# Designing a minibinder against a Vibrio 2Fe-2S ferredoxin-type domain

The chemical problem at this site was its mixed surface. Leucine, methionine and aromatic side chains lay among charged groups and a cysteine-bearing loop, so a binder had to cover greasy patches while accommodating their polar neighbors. The target was a 2Fe-2S ferredoxin-type domain-containing protein from Vibrio, and the starting design was an 83-residue minibinder that faced it with helices 2 and 4.

Target sequence: MTVELVVNNKTNMVTKGESISDKAHSIEGAEFSCLKGKCGRCLVEVINGELGHLSNSELEFLKLMGLATDGKYRLLCQGIAKSNAVVRKF

Starting binder: SRRLRKILREINNVVRRAKSERELISILITTVSVFVHDMRNGKMSKRTLVRIIRHIIREAEKNGYPKAARHFKRILENVEAMN

Here is the predicted structure of the unmutated complex.
Amino acid sequence: MTVELVVNNKTNMVTKGESISDKAHSIEGAEFSCLKGKCGRCLVEVINGELGHLSNSELEFLKLMGLATDGKYRLLCQGIAKSNAVVRKF
Amino acid sequence: SRRLRKILREINNVVRRAKSERELISILITTVSVFVHDMRNGKMSKRTLVRIIRHIIREAEKNGYPKAARHFKRILENVEAMN
């Protein structure tokens, strides 16, 4: 079963429940580097939907950068594809 | 150093070319986050990172971007408090 992850208007199909880091090589519209929630290359704003629980490294990053930790901003590599979501590059 | 001068020149270009304060904040947050990662991996000193962030703040103030300046002052405080 797949869900739709839209990144900067680029549609990506991912398996429901899949870690986005596992598909980072194929995700169009996003940049990835560390895949550990530390470098910020994959920082996005969540427009619609949700990407699951925020990891501890992601929370530390967001706090350091002065960004909200309520799910409005995510490090995409730390997300889980639970349902359709729309994000855009921060 | 040559690396630092290049970085500061690129920041000046970003500030000059930004189409909005929101865009400026977005680009510079991403830029600083990469340098924080570099610092944690030993590729950049904390002192150099602090100098870069102070430069961002100065350029934002000079070019009329008070929200950007305020945001990066907060980041600077957080970076200075690391370790």

All structures, and all verdicts on binding, were computed rather than measured. Each design was compared with the parent sequence, meaning the best one up to that point. Replacements always refer to the binder, and target residues are identified as such.

## Helices 2 and 4 around the target's methionine

N78D was predicted to be strongly unfavorable. Asn78, in helix 4, had donated hydrogen bonds to the backbone of target Lys63 and Leu64. Aspartate still rested against Leu64 but made neither bond. The likely trouble was that a carboxylate cannot donate to backbone carbonyls and is repelled by their oxygens.

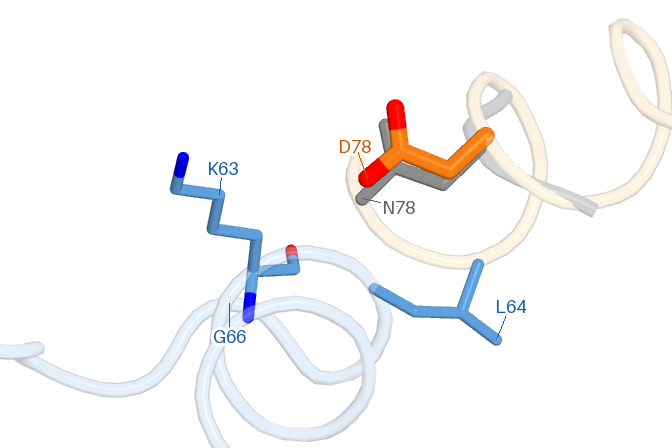
N78D beside target Lys63, Leu64 and Gly66, with the old side chain gray, the new one orange and the target's residues blue. The close-ups each come from a single predicted structure, whose polar contacts are dashed; the description keeps to bonds found in a majority of the models.

Against the parent sequence, the S33V variant tied on predicted affinity. Ser33, in helix 2, had hydrogen-bonded to the backbone of target Cys39 and touched target Phe61 and Met65. Valine kept only the packing, so the bond was either worth little or offset by the more hydrophobic surface.

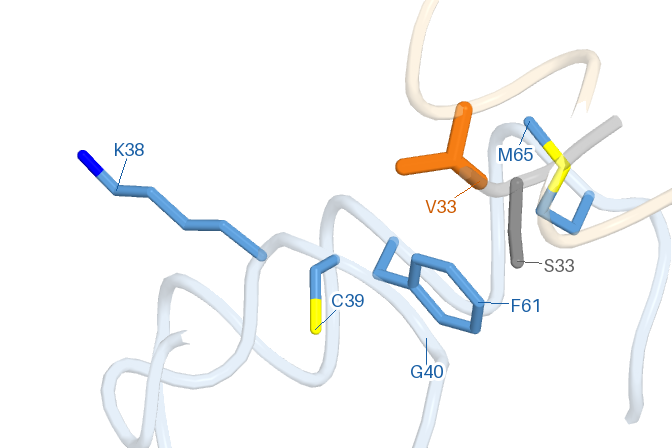
S33V with target Cys39, Phe61 and Met65.

For H71V, computed binding was sharply down. His71, in helix 4, had hydrogen-bonded to the backbone of target Met65 and lain against target Gly66. Valine, shorter and nonpolar, held no steady contact, which suggested that this position needed reach and a polar group. Binder Ser33 also lost touch with Met65, and binder Arg22 came near the like-charged target Arg88.

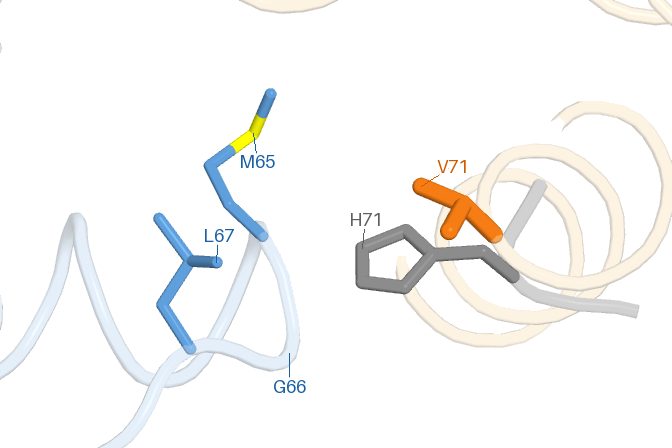
H71V with target Met65, Gly66 and Leu67.

I29K came out as strongly unfavorable in the prediction. Ile29, in helix 2, had packed against target Leu67 and Phe90. Burying a charge there would plausibly be costly, but the variant could not be docked with confidence, so its contacts were unknown.

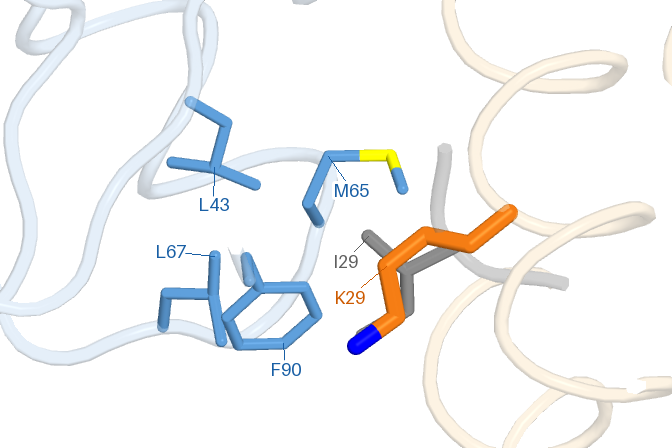
I29K with target Leu43, Met65, Leu67 and Phe90.

The N78Q variant lost to the parent sequence on predicted affinity, though less heavily than N78D. Glutamine also touched target Leu64 while missing both backbone hydrogen bonds. Since it retained an amide, the extra methylene probably put the donor in the wrong place.

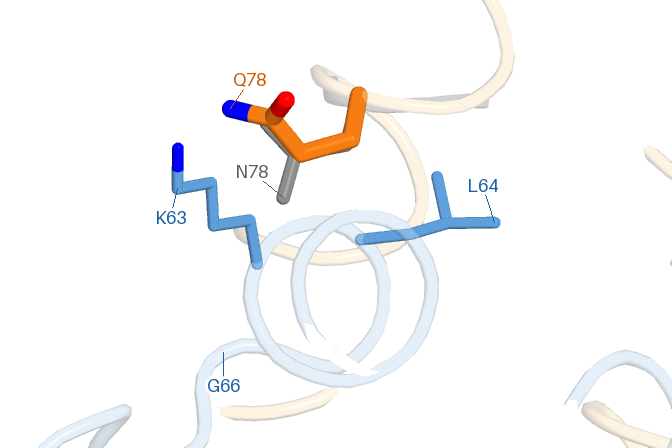
N78Q with target Lys63, Leu64 and Gly66.

## Helix 2 from the cysteine loop to the terminal phenylalanine

With H37Y, predicted binding was up. His37, in helix 2, had touched only target Cys39, whereas tyrosine spread across Cys34, Lys38 and Cys39 of that loop. The larger ring probably helped by covering more surface. Binder Arg22 also gained a hydrogen bond to the backbone of target Phe90. This design became the parent sequence.

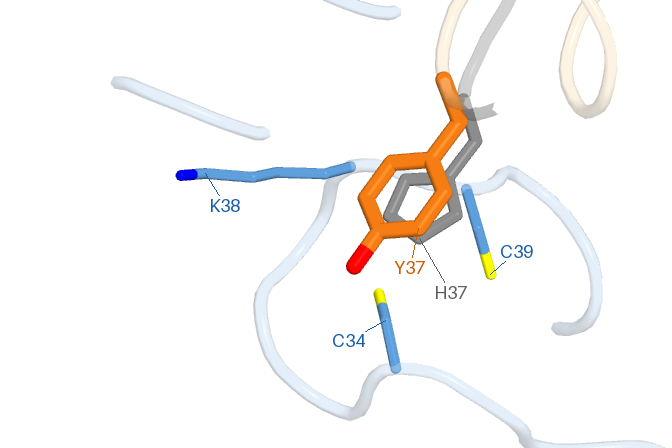
H37Y with target Cys34, Lys38 and Cys39.

S26L+S33G was predicted to be strongly favorable. In helix 2, Ser26 had touched target Phe90 and bonded to its backbone. Leucine gave up the bond but packed against target Leu67, Tyr73 and Phe90. Gly33 lost serine's bond to target Cys39 and only grazed its surroundings, perhaps letting the helix settle closer.

Nearby, binder Arg22 switched its hydrogen bond to target Tyr73, and binder Glu23 and Ile27 took over from Ile29 against Phe90. Binder Asn78 lost its bond to target Lys63. Better hydrophobic burial was a plausible explanation, but neither replacement was tested alone. Both were carried into the new parent sequence.

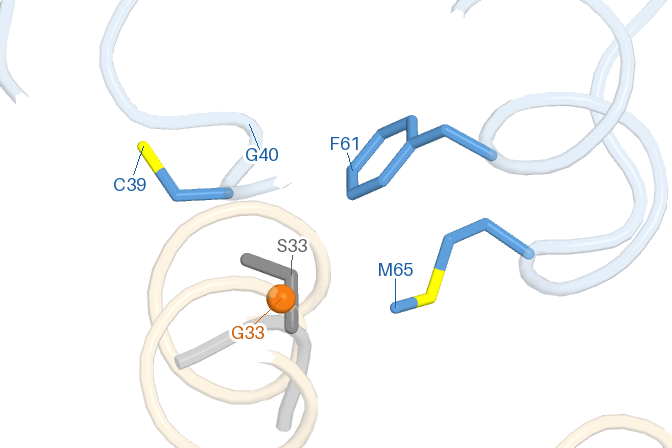
S33G with target Cys39, Gly40, Phe61 and Met65.

The L26S+R74E variant lost heavily on predicted affinity. Serine restored the backbone bond to target Phe90 but abandoned target Leu67 and Tyr73, and the recently gained contacts of binder Arg22, Glu23 and Ile27 disappeared. Position 74, in helix 4, only brushed target Gly66 with either side chain. The contacts pointed toward the loss of leucine, although the charge reversal could have contributed.

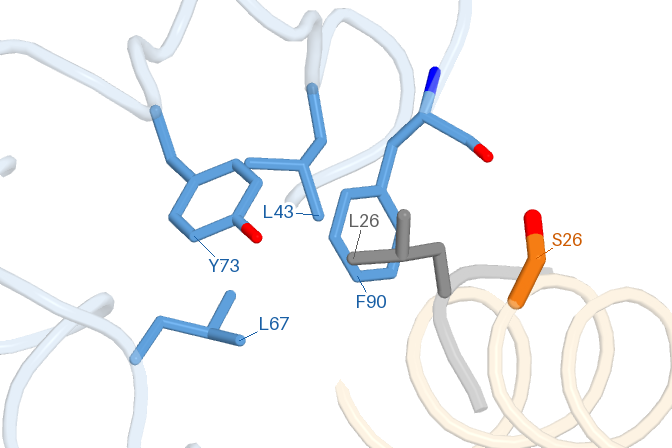
L26S with target Leu43, Leu67, Tyr73 and Phe90.

For T30I+I75V, computed binding was flat. Position 30, in helix 2, traded contact with target Gly40 for target Leu43, while the smaller Val75 in helix 4 still reached target Met65. Binder Asn78 regained its bond to target Lys63 and binder Met82 packed against target Leu64, without a net benefit. The parent sequence stayed as it was.

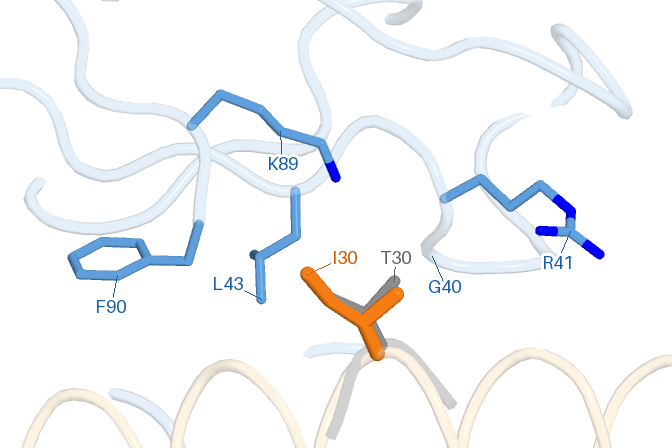
T30I with target Gly40, Arg41 and Leu43.

E23Q+L26I had essentially no predicted effect. Gln23, in helix 2, lay against target Phe90 as glutamate had. Ile26 retained target Tyr73 and Phe90 but not Leu67, suggesting that another branched hydrophobe could do much of leucine's job.

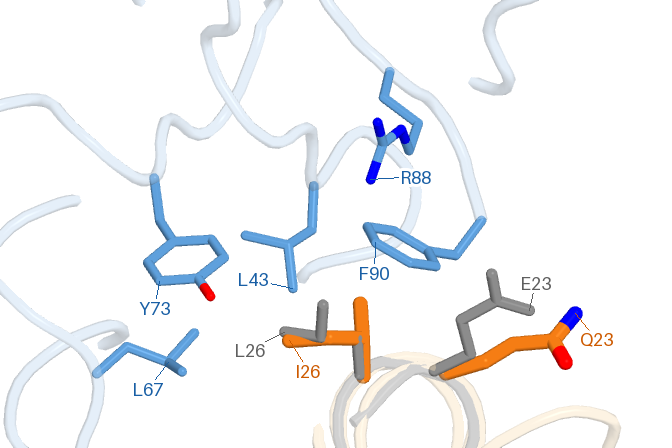
L26I and E23Q with target Leu67, Tyr73, Arg88 and Phe90.

## The edges of the interface

The V36F+M82E variant tied with the parent sequence on modelled affinity. Phe36, in helix 2, packed against target Leu64 just as valine had, and the ring found no additional partner. Position 82, in the binder's tail, made only glancing contact with Leu64 before and after, which may explain why a charge was tolerated.

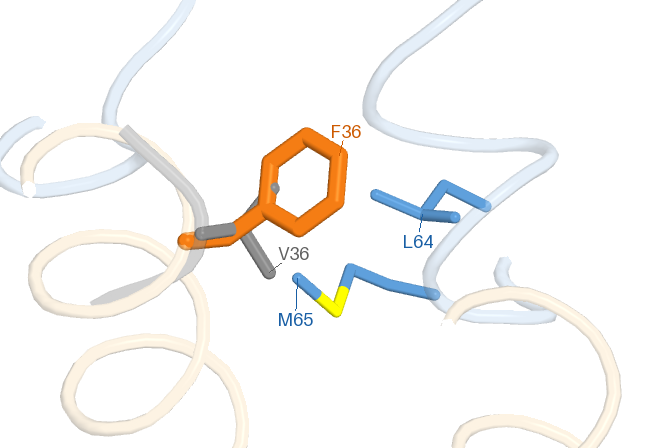
V36F with target Leu64 and Met65.

With E23V+R40K, predicted binding stayed level. Val23 maintained the contact with target Phe90. Further along helix 2, Arg40 had formed a salt bridge with target Glu60, which lysine hardly reached. That bridge may have been worth little in competition with water, unless valine compensated for its loss.

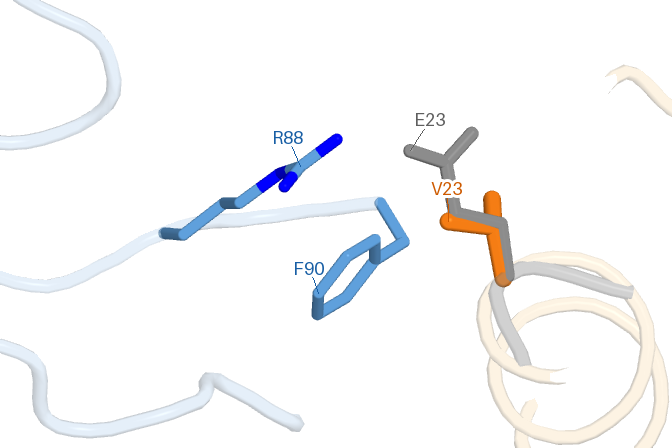
E23V with target Arg88 and Phe90.

## Along the binding face of helix 2

L26P was predicted to be strongly unfavorable. Proline touched target Phe90 but lost leucine's contacts with target Leu67 and Tyr73. Binder Arg22 lost both its salt bridge to target Glu45 and its bond to Tyr73, and new packing further along the helix did not make up for this. Proline lacks a backbone NH, so helix distortion may have compounded the poorer coverage.

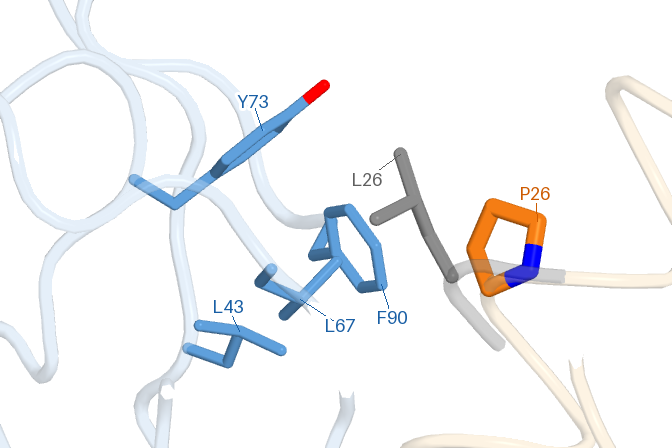
L26P with target Leu43, Leu67, Tyr73 and Phe90.

T30I alone tied with the parent sequence on computed affinity. Isoleucine again exchanged target Gly40 for target Leu43, apparently an even trade. By comparison with the earlier pair, I75V also looked roughly neutral.

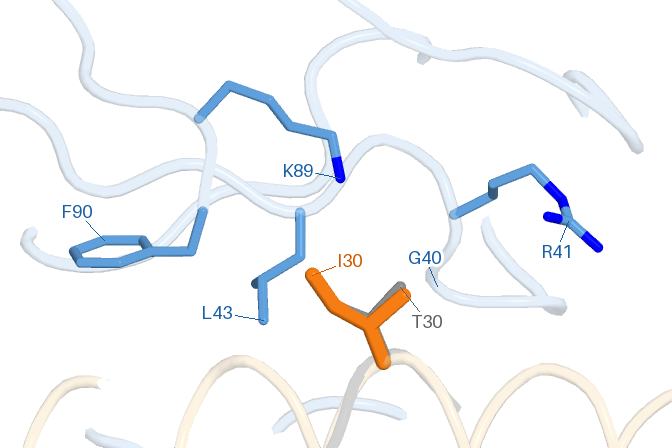
T30I with target Gly40, Arg41 and Leu43.

For I29Y+Y37A, predicted binding was far down. Ile29 had by then been nestled against target Phe61, Met65 and Leu67, and tyrosine swapped Phe61 for Phe90. Ala37 kept only Cys39 of the target loop. The binder shifted, and its Arg22 lost target Glu45 and Tyr73, although its Arg40 found target Lys38 and Ser57. Crowding at 29, lost coverage at 37, or both could have been responsible.

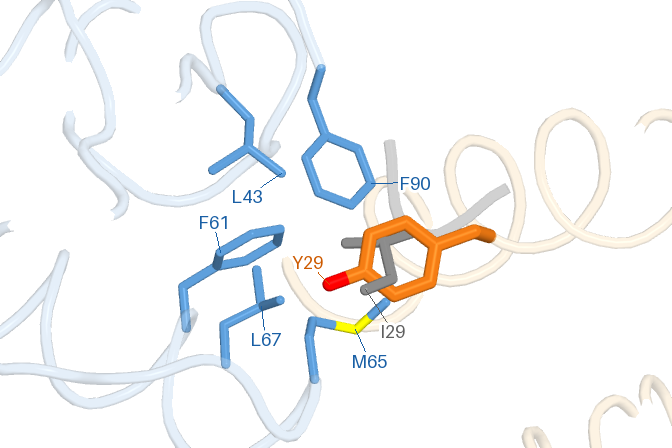
I29Y with target Phe61, Met65, Leu67 and Phe90.

N41Q made no appreciable difference to predicted binding. Neither amide at this helix 2 position held a steady contact with the target, so the extra length had little to act on.

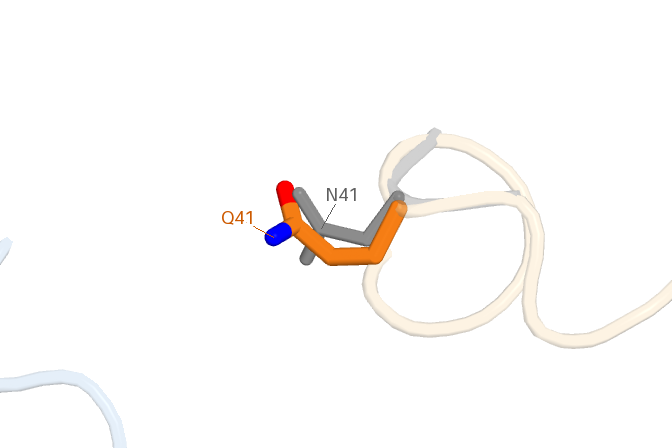
N41Q, with no target residue close enough to be drawn.

The V32T+M82L variant tied with the parent sequence on predicted affinity. Threonine, similar in shape to valine, preserved helix 2's contact with target Met65. Leu82 packed more fully against target Leu64 and binder Asn78 regained its bond to target Lys63, but these brought no clear gain.

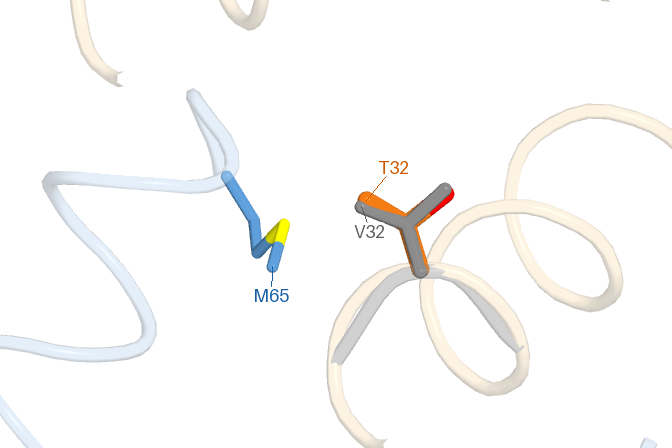
V32T with target Met65.

## What the target wants from a binder

The best design carried S26L+S33G+H37Y. It was predicted to bind far better than the starting design, with a confidently modelled interface.

Final binder: SRRLRKILREINNVVRRAKSERELILILITTVGVFVYDMRNGKMSKRTLVRIIRHIIREAEKNGYPKAARHFKRILENVEAMN

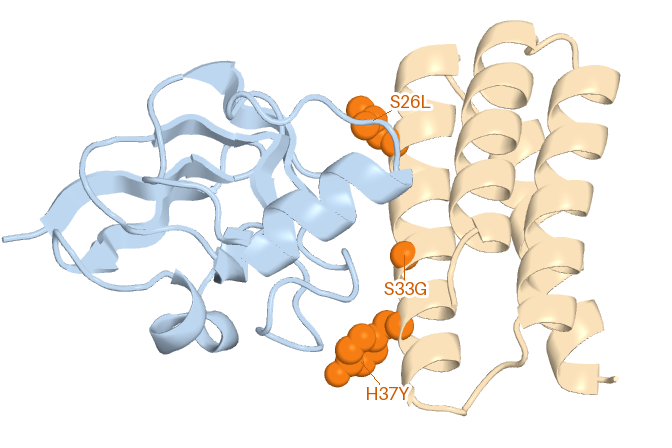
The final complex, with the target pale blue, the binder pale orange and the side chains that differ from the start shown as orange spheres.

The predictions favored branched hydrophobes at binder positions 26 and 29, covering target Phe61, Met65, Leu67, Tyr73 and Phe90, and a tyrosine at 37 lying across the target's cysteine loop. Gly33 belonged to the best combination, though its own contribution was unresolved. In helix 4, they favored well-placed hydrogen-bond donors, His71 and Asn78, facing the backbone of target Met65 and Leu64. Binder Arg22 paired with target Glu45 and Tyr73 but was never varied.

Binder positions 23, 30, 32, 36, 40, 41, 75 and 82 tolerated the replacements tried, mostly in pairs, without a predicted gain. The predictions argued against proline at 26, lysine at 29, valine at 71, and either aspartate or glutamine at 78. On the less direct evidence of paired replacements, they also discouraged shrinking the side chains at 26 and 37 or putting a bulky ring at 29.